Side-chain changes in a minibinder against a DUF695 protein

The target was a DUF695 domain-containing protein from Bacteroidota: MEELYVNREIRETLIDLAVENKTITFSRLNTGSDTGYNFQIPSDRDEFYEDLEAISLSEVKNGRPPLSSLVVYKGGSSSKPILEGFYDMCEELYDLSPETTKPNSKFLKSLQLKCHEYWKITDNFREFGPKNR

The starting design was a helical minibinder of 93 residues: DDDDDERANRAMYQRITSRIAPLLERLARRREARRRSGSSSSSSSSRRARRDQEIRRHLFALVFLLWLVNQEDDPEKKARGLAIIASRLEALQ

Predicted complex (target, then binder):
Amino acid sequence: MEELYVNREIRETLIDLAVENKTITFSRLNTGSDTGYNFQIPSDRDEFYEDLEAISLSEVKNGRPPLSSLVVYKGGSSSKPILEGFYDMCEELYDLSPETTKPNSKFLKSLQLKCHEYWKITDNFREFGPKNR
Amino acid sequence: DDDDDERANRAMYQRITSRIAPLLERLARRREARRRSGSSSSSSSSRRARRDQEIRRHLFALVFLLWLVNQEDDPEKKARGLAIIASRLEALQ
């Protein structure tokens, strides 16, 4: 199979949150999207993360901002460590200070802001957002 | 010229996204194979699962960076960023 599966329920939930200037935790998104995943089972958590990655890849492939940036851990921002190489690339590409690229930095919040800005534009929502109304 | 540079950057962007998709599918297939075989509790199976998790985190970060590099207005800087991302993606294979 050449095409990635994109979970429509999760994607539409994230778009609605983008319009409302909101973020969501992983567990609340899983429950609210009725996925059936049990996060006590490690393979279910991994599958959920892969579903999120597929959604963001699909958005990015089409020139839209990555929706998974809206999904955070408890505390309102991503606090999980990102691989060391990620921060080195950010510093090299964008001449950013180490403080800017650290977890809980302005970097993740700027991605979230791009999602909020993109989906509040009526034409973007109409063309690429939920269709089932 | 500048139009040729932008066309090359768009092509590279699409090539990178197309290379990420099969990697995500391969990770999903390996997860499913581990689930079916019931060997998830062995130490070698656990090491493979942790390695796959590390690859997913790298791909997650590369997708974010790919979008940010694509927002760069300077075609030369964009091309350099795309080349860095492609090189890091190759290292994951």
């Amino acid at each position: 199979m050449e095409e990635l599966y994109v979970n429509r329920e999760i994607r539409e939930t994230l778009i609605d949150l983008a319009v409302e200037n909101k973020t969501i935790t992983f567990s609340r998104l899983n429950t609210g999207s009725d996925t059936g995943y049990n996060f006590q089972i490690p393979s279910d958590r991994d599958e959920f993360y892969e579903d999120l990655e597929a959604i963001s890849l699909s958005e990015v492939k089409n020139g839209r901002p990555p929706l998974s940036s809206l999904v955070v851990y408890k505390g309102g921002s991503s606090s999980k460590p990102i691989l060391e190489g990620f921060y080195d690339m950010c510093e090299e590409l964008y001449d950013l200070s180490p403080e800017t690229t650290k977890p809980n930095s302005k970097f993740l919040k700027s991605l979230q802001l791009k999602c909020h800005e993109y989906w509040k534009i009526t034409d973007n929502f109409r063309e690429f957002g939920p269709k089932n109304r | 010229d500048d139009d040729d540079d932008e066309r090359a950057n768009r092509a590279m962007y699409q090539r990178i996204t197309s290379r990420i998709a099969p990697l995500l599918e391969r990770l999903a297939r390996r997860r499913e194979a581990r689930r079916r075989s019931g060997s998830s509790s062995s130490s070698s199976s656990s090491r493979r699962a942790r390695r796959d998790q590390e690859i997913r985190r790298h791909l997650f970060a590369l997708v974010f960076l790919l979008w940010l590099v694509n927002q760069e207005d300077d075609p030369e800087k964009k091309a350099r960023g795309l080349a860095i991302i492609a090189s890091r993606l190759e290292a994951l294979q």

The site was largely helical. The binder's second helix lay across a mostly nonpolar surface that included target Leu57, Val60, Pro66, Phe86, Met89 and Leu111. Its first helix ran beside target Leu57 and Lys61, and its third reached target Leu93. At one edge, binder Arg31 and Arg56 formed salt bridges with an acidic patch containing target Asp46, Glu47 and Glu50.

Every structure and every effect reported here came from computer prediction rather than measurement. Each mutant was made from, and compared with, the best design so far, called the reference.

The first mutant changed arginine 57 to aspartate and leucine 65 to phenylalanine, both in the second helix. Arg57 had only grazed target Pro81, while Leu65 had rested against target Phe86 and Met89. This form was predicted to grip the target more tightly and became the reference. Asp57 settled against target Pro81, and Phe65 kept the leucine's partners while adding target Cys90 and Leu93. The larger ring probably covered that nonpolar patch better, although neither change was tested alone.

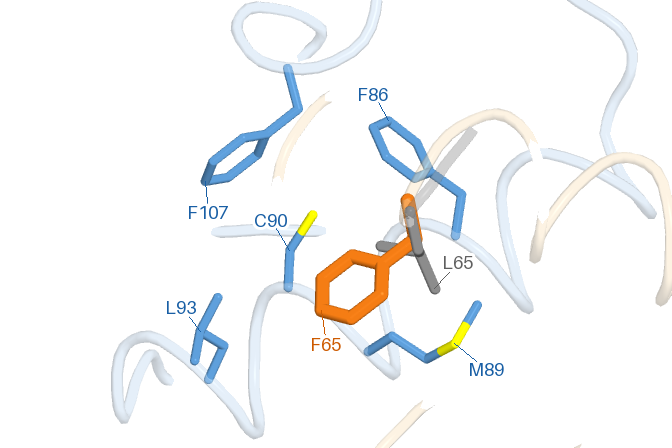
Leucine 65 to phenylalanine, with the old side chain gray, the new one orange, and target Phe86, Met89, Cys90, Leu93 and Phe107 blue. Throughout, dashed lines are the polar contacts of just the one model drawn; a bond that most other predictions lack is treated as absent in the text.

Next came threonine 17 to serine in the first helix, where Thr17 had touched target Leu57 and Lys61. The change greatly impaired predicted binding and was dropped. Ser17 made no lasting contact, binder Tyr13 lost its hydrogen bond to the backbone of target Val60, and binder Ile20 left target Leu57. Serine lacks only a methyl group relative to threonine, so that methyl apparently helped seat this stretch of helix.

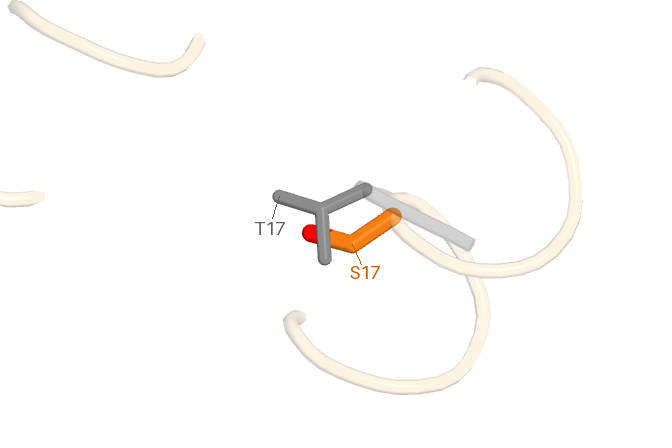
Threonine 17 to serine, with the old binder laid onto the new pose and no target residue near enough to draw.

Another first-helix mutant combined leucine 24 to isoleucine with leucine 27 to asparagine. Leu24 had met target Leu4 and Glu53, and Leu27 had just brushed target Glu50. With both applied, contact with the target was expected to weaken sharply, so the reference stood. Asn27 hydrogen-bonded to target Glu50, but Ile24 kept only target Leu4, and binder Arg31 and Arg56 no longer lay against target Asp46. The new polar bond may have been poor compensation for the lost packing.

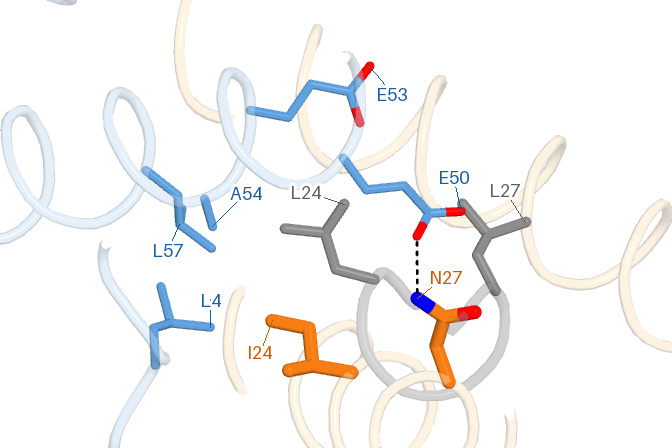
Leucine 24 to isoleucine and leucine 27 to asparagine, with target Leu4, Glu50, Glu53, Ala54 and Leu57.

Valine 63 to isoleucine altered a second-helix residue that had sat against target Ser56, Leu57 and Val60. The isoleucine form was computed to hold the target more tightly and became the reference. Ile63 touched target Glu53, Ser56 and Leu57. As the only change, it accounted for the gain, probably because one extra carbon filled spare room while preserving valine's branching near the backbone.

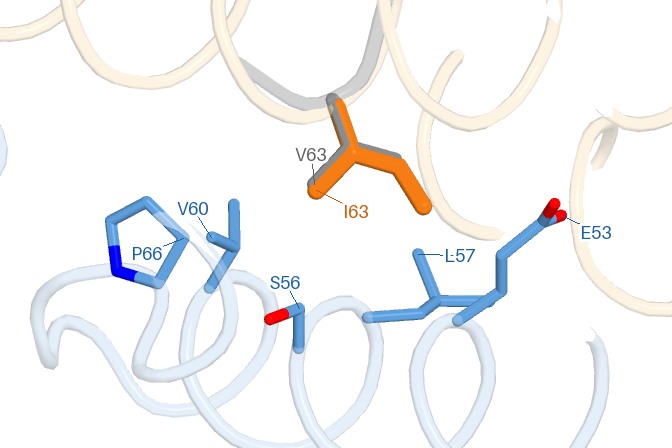
Valine 63 to isoleucine, with target Glu53, Ser56, Leu57, Val60 and Pro66.

Isoleucine 63 to phenylalanine was then paired with arginine 88 to leucine in the third helix. Ile63 had contacted target Glu53, Ser56 and Leu57, while Arg88 had touched target Met89 and formed a salt bridge with target Glu92. The pair severely impaired modelled binding and was discarded. Phe63 added target Pro66, and Leu88 added target Phe86 but gave up the salt bridge. Crowding by the ring, the missing charge pair, or both could have outweighed the new contacts.

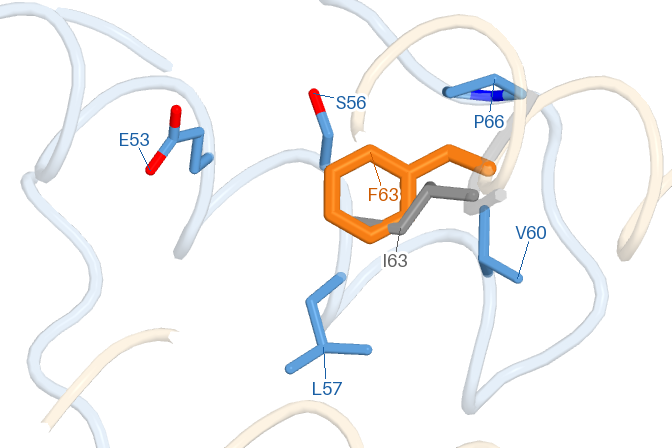
Isoleucine 63 to phenylalanine, with target Glu53, Ser56, Leu57, Val60 and Pro66.

The following mutant carried isoleucine 63 to tyrosine and lysine 77 to tryptophan. Ile63 had the same partners as before, and Lys77, in the third helix, had lain along target Leu93 and Tyr94. With these changes, the hold on the target was expected to weaken greatly, and neither was kept. The binder shifted, Tyr63 met target Leu57, Val60 and Lys61, and Trp77 retained only target Leu93. A ring at binder position 63 again seemed too bulky, though the tryptophan may have contributed.

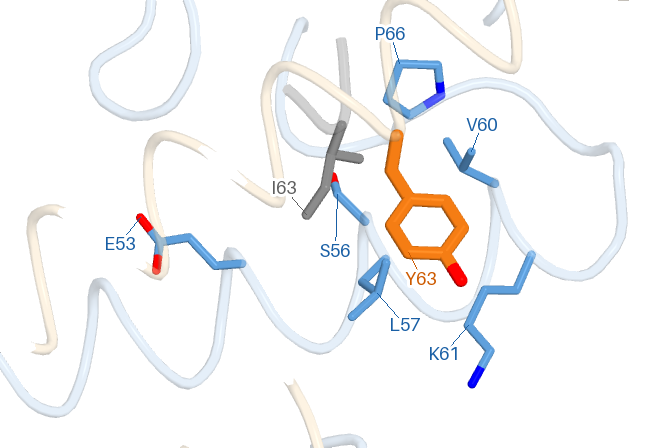
Isoleucine 63 to tyrosine, with target Glu53, Ser56, Leu57, Val60, Lys61 and Pro66.

Aspartate 57 to valine came with glycine 81 to leucine. Asp57 had rested on target Pro81 and Ile82, and Gly81, in the third helix, had scarcely reached target Leu93. This form was predicted to grip far less tightly and was set aside. Val57 kept only target Pro81, Leu81 made no firmer contact than the glycine, and binder Ala61 parted from target Phe86. The added nonpolar bulk seemed to find little use, but the contacts did not explain so large a loss.

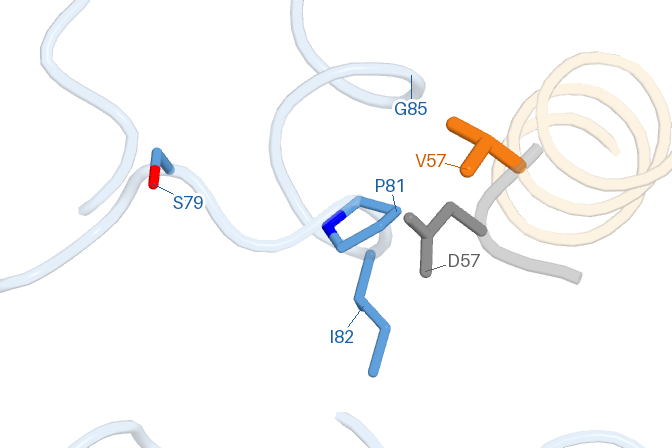
Aspartate 57 to valine, with target Ser79, Pro81, Ile82 and Gly85.

Leucine 24 to phenylalanine was combined with tryptophan 67 to histidine. In this reference, Leu24 had touched target Glu53, while Trp67, in the second helix, had covered target Val60, Leu111 and the loop from Gly63 to Pro66. The combination impaired predicted binding and was not retained. Phe24 added target Leu57, His67 lost target Gly63, and binder Tyr13, Thr17 and Ala21 all lost contacts. The phenylalanine may have disturbed the first helix, or the more polar histidine may have suited its surroundings less well.

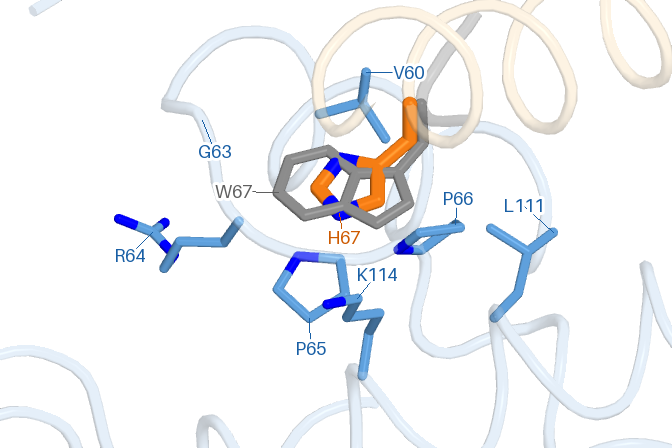
Tryptophan 67 to histidine, with target Val60, Gly63 to Pro66, Leu111 and Lys114.

Isoleucine 63 to arginine, made alone, replaced the side chain lying against target Glu53, Ser56 and Leu57. Once it was applied, contact with the target was expected to weaken drastically, so isoleucine stayed. The binder moved, and Arg63 lay by target Leu57, Val60 and Lys61 without pairing with target Glu53. Together with the aromatic mutants, this suggested a space suited to a compact, nonpolar side chain.

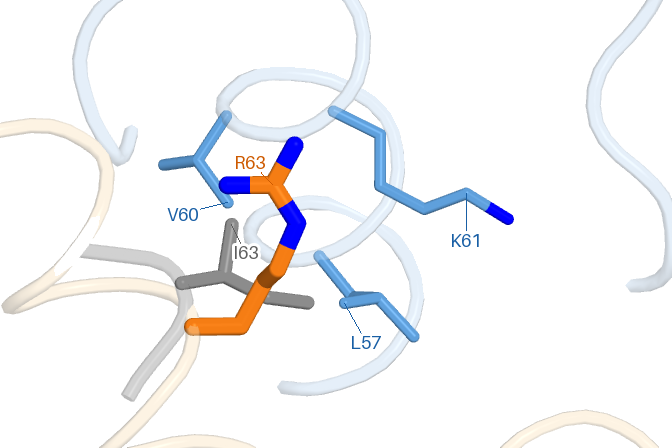
Isoleucine 63 to arginine, with the old binder laid onto the new pose beside target Leu57, Val60 and Lys61.

The next mutant joined isoleucine 20 to tyrosine with alanine 61 to isoleucine. Ile20 had touched target Leu57 from the first helix, and Ala61 had faced target Gly85 and Phe86 from the second. This form was modelled as gripping much less tightly and was dropped. Ile61 added target Ile82 and Met89, but Tyr20 found no stable partner, and binder Thr17 left target Lys61. Either larger side chain could have spoiled a close fit.

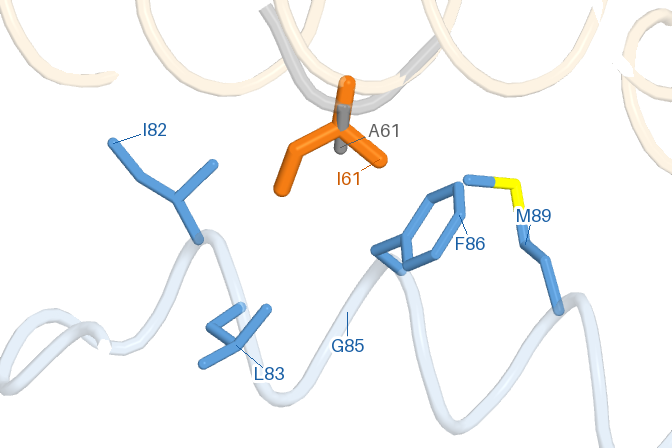
Alanine 61 to isoleucine, with target Ile82, Leu83, Gly85, Phe86 and Met89.

Isoleucine 20 to threonine was tried with glutamate 32 to arginine, both in the first helix. Ile20 had leaned on target Leu57, and Glu32 had sat near the like charge of target Glu47. These changes badly impaired computed binding, and the reference remained. The binder shifted, and neither new residue kept a steady contact. Losing the nonpolar contact at position 20 probably mattered more than any relief of charge repulsion.

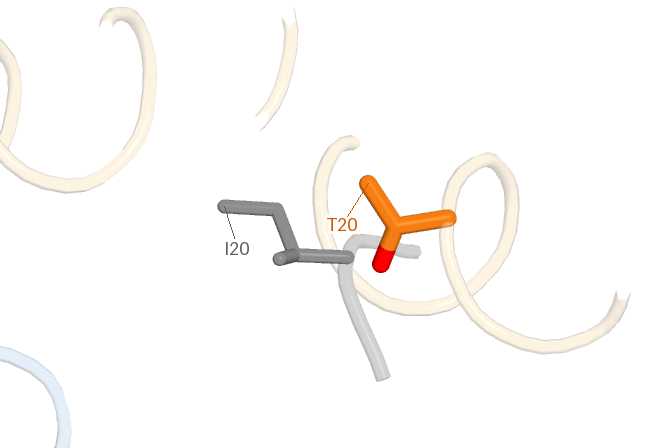
Isoleucine 20 to threonine, with the old binder laid onto the new pose and no target residue near enough to draw.

Tryptophan 67 to tyrosine exchanged the ring that had covered target Val60, Leu111 and the Gly63 to Pro66 loop. With tyrosine in place, binding was expected to persist about unchanged, and the reference was kept. Tyr67 lost target Gly63, gained target Lys114 and held the other partners. A single six-membered ring thus appeared sufficient for this surface.

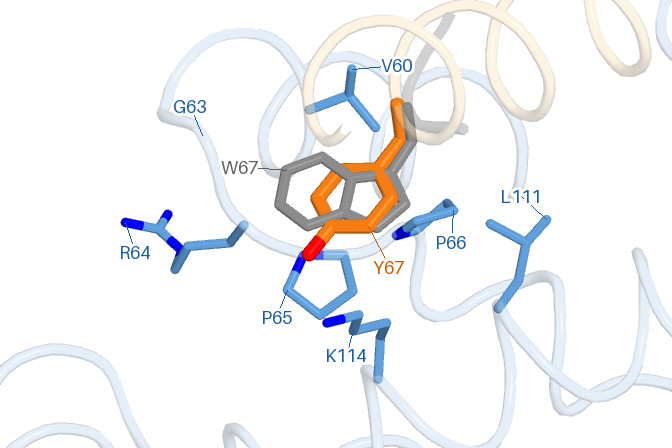
Tryptophan 67 to tyrosine, with target Val60, Gly63 to Pro66, Leu111 and Lys114.

Phenylalanine 64 to tyrosine and phenylalanine 65 to isoleucine altered neighbors in the second helix. Phe64 had contacted target Pro66, Ser68, Ser69, Phe86 and Leu111, and Phe65 had met target Phe86, Met89, Cys90 and Leu93. This form was predicted to grip about as tightly and was not adopted. Tyr64 made hydrogen bonds to target Ser68 and the backbone of target Ser69, while Ile65 lost target Cys90 and Leu93. A gain may have offset a loss, or both changes may have mattered little.

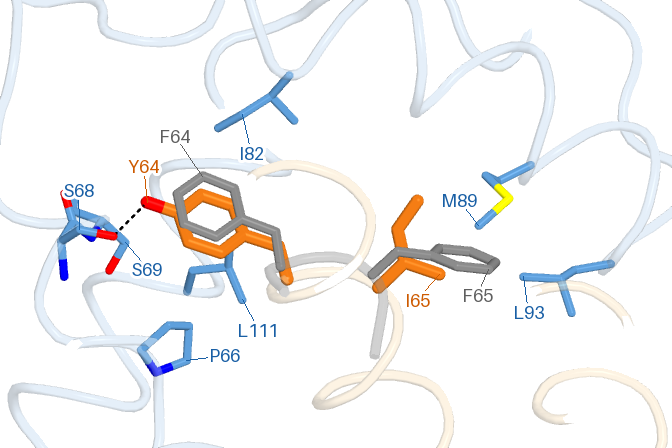
Phenylalanine 64 to tyrosine and phenylalanine 65 to isoleucine, with target Pro66, Ser68, Ser69, Ile82, Met89, Leu93 and Leu111.

Leucine 59 to tyrosine affected a second-helix residue that had made only glancing contact with target Glu53. It greatly impaired predicted binding and was rejected. Tyr59 had no consistent partner, the binder shifted, and binder Thr17 came away from target Leu57 and Lys61. The leucine's own contact did not explain this, though it may have helped position the binder's helices against each other.

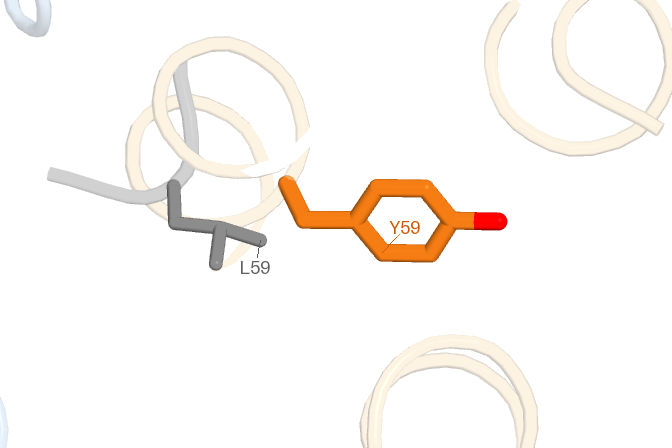
Leucine 59 to tyrosine, with the old binder laid onto the new pose and no target residue near enough to draw.

Glutamate 32 to isoleucine accompanied phenylalanine 64 to methionine. Glu32 had been close to target Glu47, and Phe64 had sat among target Pro66, Ser68, Ser69, Phe86 and Leu111. With both applied, the hold on the target was expected to stay much the same, so the reference stood. Ile32 made no lasting contact, while Met64 kept target Ser69, Phe86 and Leu111. A flexible nonpolar chain seemed able to stand in for the ring, and removing the like charge brought no evident benefit in this pairing.

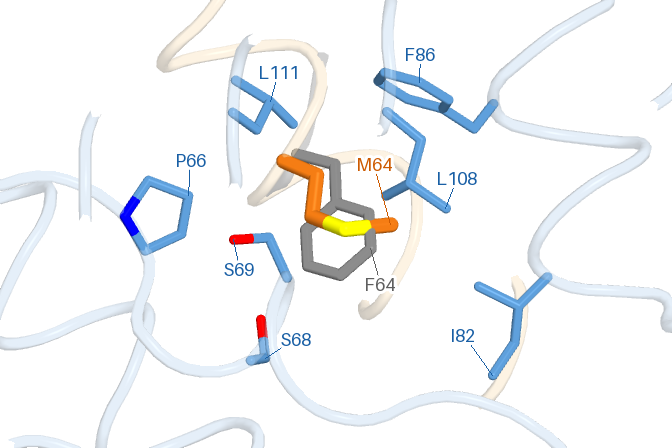
Phenylalanine 64 to methionine, with target Pro66, Ser68, Ser69, Ile82, Phe86, Leu108 and Leu111.

Phenylalanine 60 to methionine was combined with tryptophan 67 to phenylalanine in the second helix. Phe60 had touched target Leu52, Glu53, Ser68 and Ile82, and Trp67 had covered target Val60, Leu111 and the Gly63 to Pro66 loop. This form was predicted to grip more tightly and became the reference. Met60 kept the old partners, added target Tyr49 and made a backbone hydrogen bond to target Glu53. Phe67 traded target Gly63 for Lys114. Methionine's flexibility may have improved the fit, as may the smaller nonpolar ring, but their contributions were not separated.

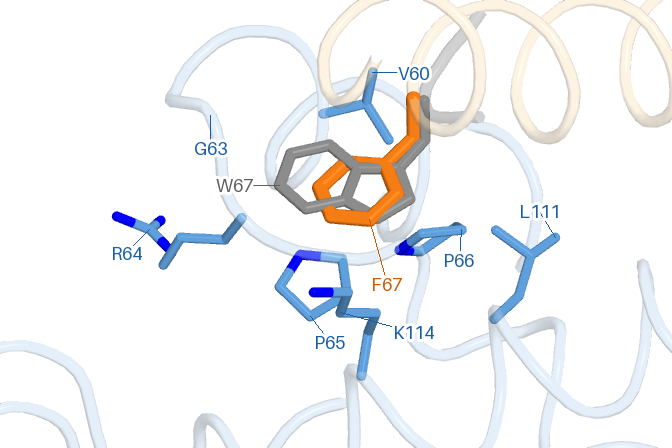
Tryptophan 67 to phenylalanine, with target Val60, Gly63 to Pro66, Leu111 and Lys114.

That mutant was the best design overall, carrying Asp57, Met60, Ile63, Phe65 and Phe67 as its changes from the start. Its interface was modelled with confidence, and it was predicted to bind far better than the starting design.

Its sequence was: DDDDDERANRAMYQRITSRIAPLLERLARRREARRRSGSSSSSSSSRRARRDQEIRDHLMALIFFLFLVNQEDDPEKKARGLAIIASRLEALQ

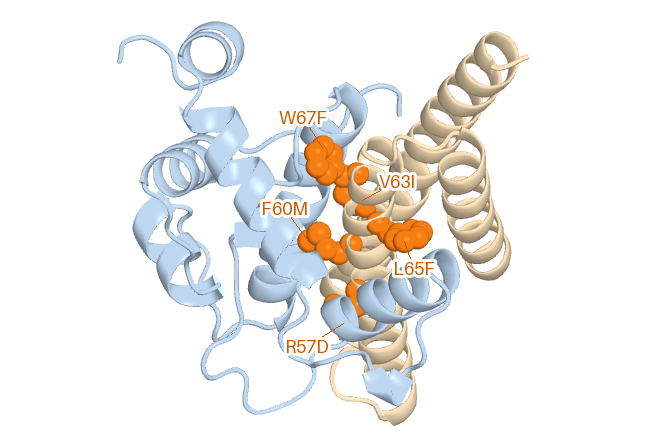
The whole final complex, with the target pale blue, the binder pale orange and the side chains that differ from the start as orange spheres.

For this target, the predictions favored a closely fitted, mostly nonpolar face on the binder's second helix. The clearest preference was at position 63, facing target Ser56, Leu57 and Val60, where isoleucine bettered valine. Position 67 accepted tryptophan, tyrosine or phenylalanine against the target loop around Pro65, and position 64 accepted phenylalanine or, in paired changes, tyrosine or methionine. Binder Met60 near target Tyr49, Phe65 over target Phe86 and Leu93, and Asp57 beside target Pro81 were each favored as part of a pair.

Around that core, the predictions favored keeping binder Thr17 and Ile20 against target Leu57, and keeping binder Leu59 despite its slight contact. Binder Arg31 and Arg56 paired with the target's acidic patch, though neither was ever changed. The predictions went against mutants with a ring or arginine at position 63, a serine at 17, or a replacement at 20 or 24. Added contacts generally failed to pay off when the first helix also lost its seat on target Leu57 and Val60.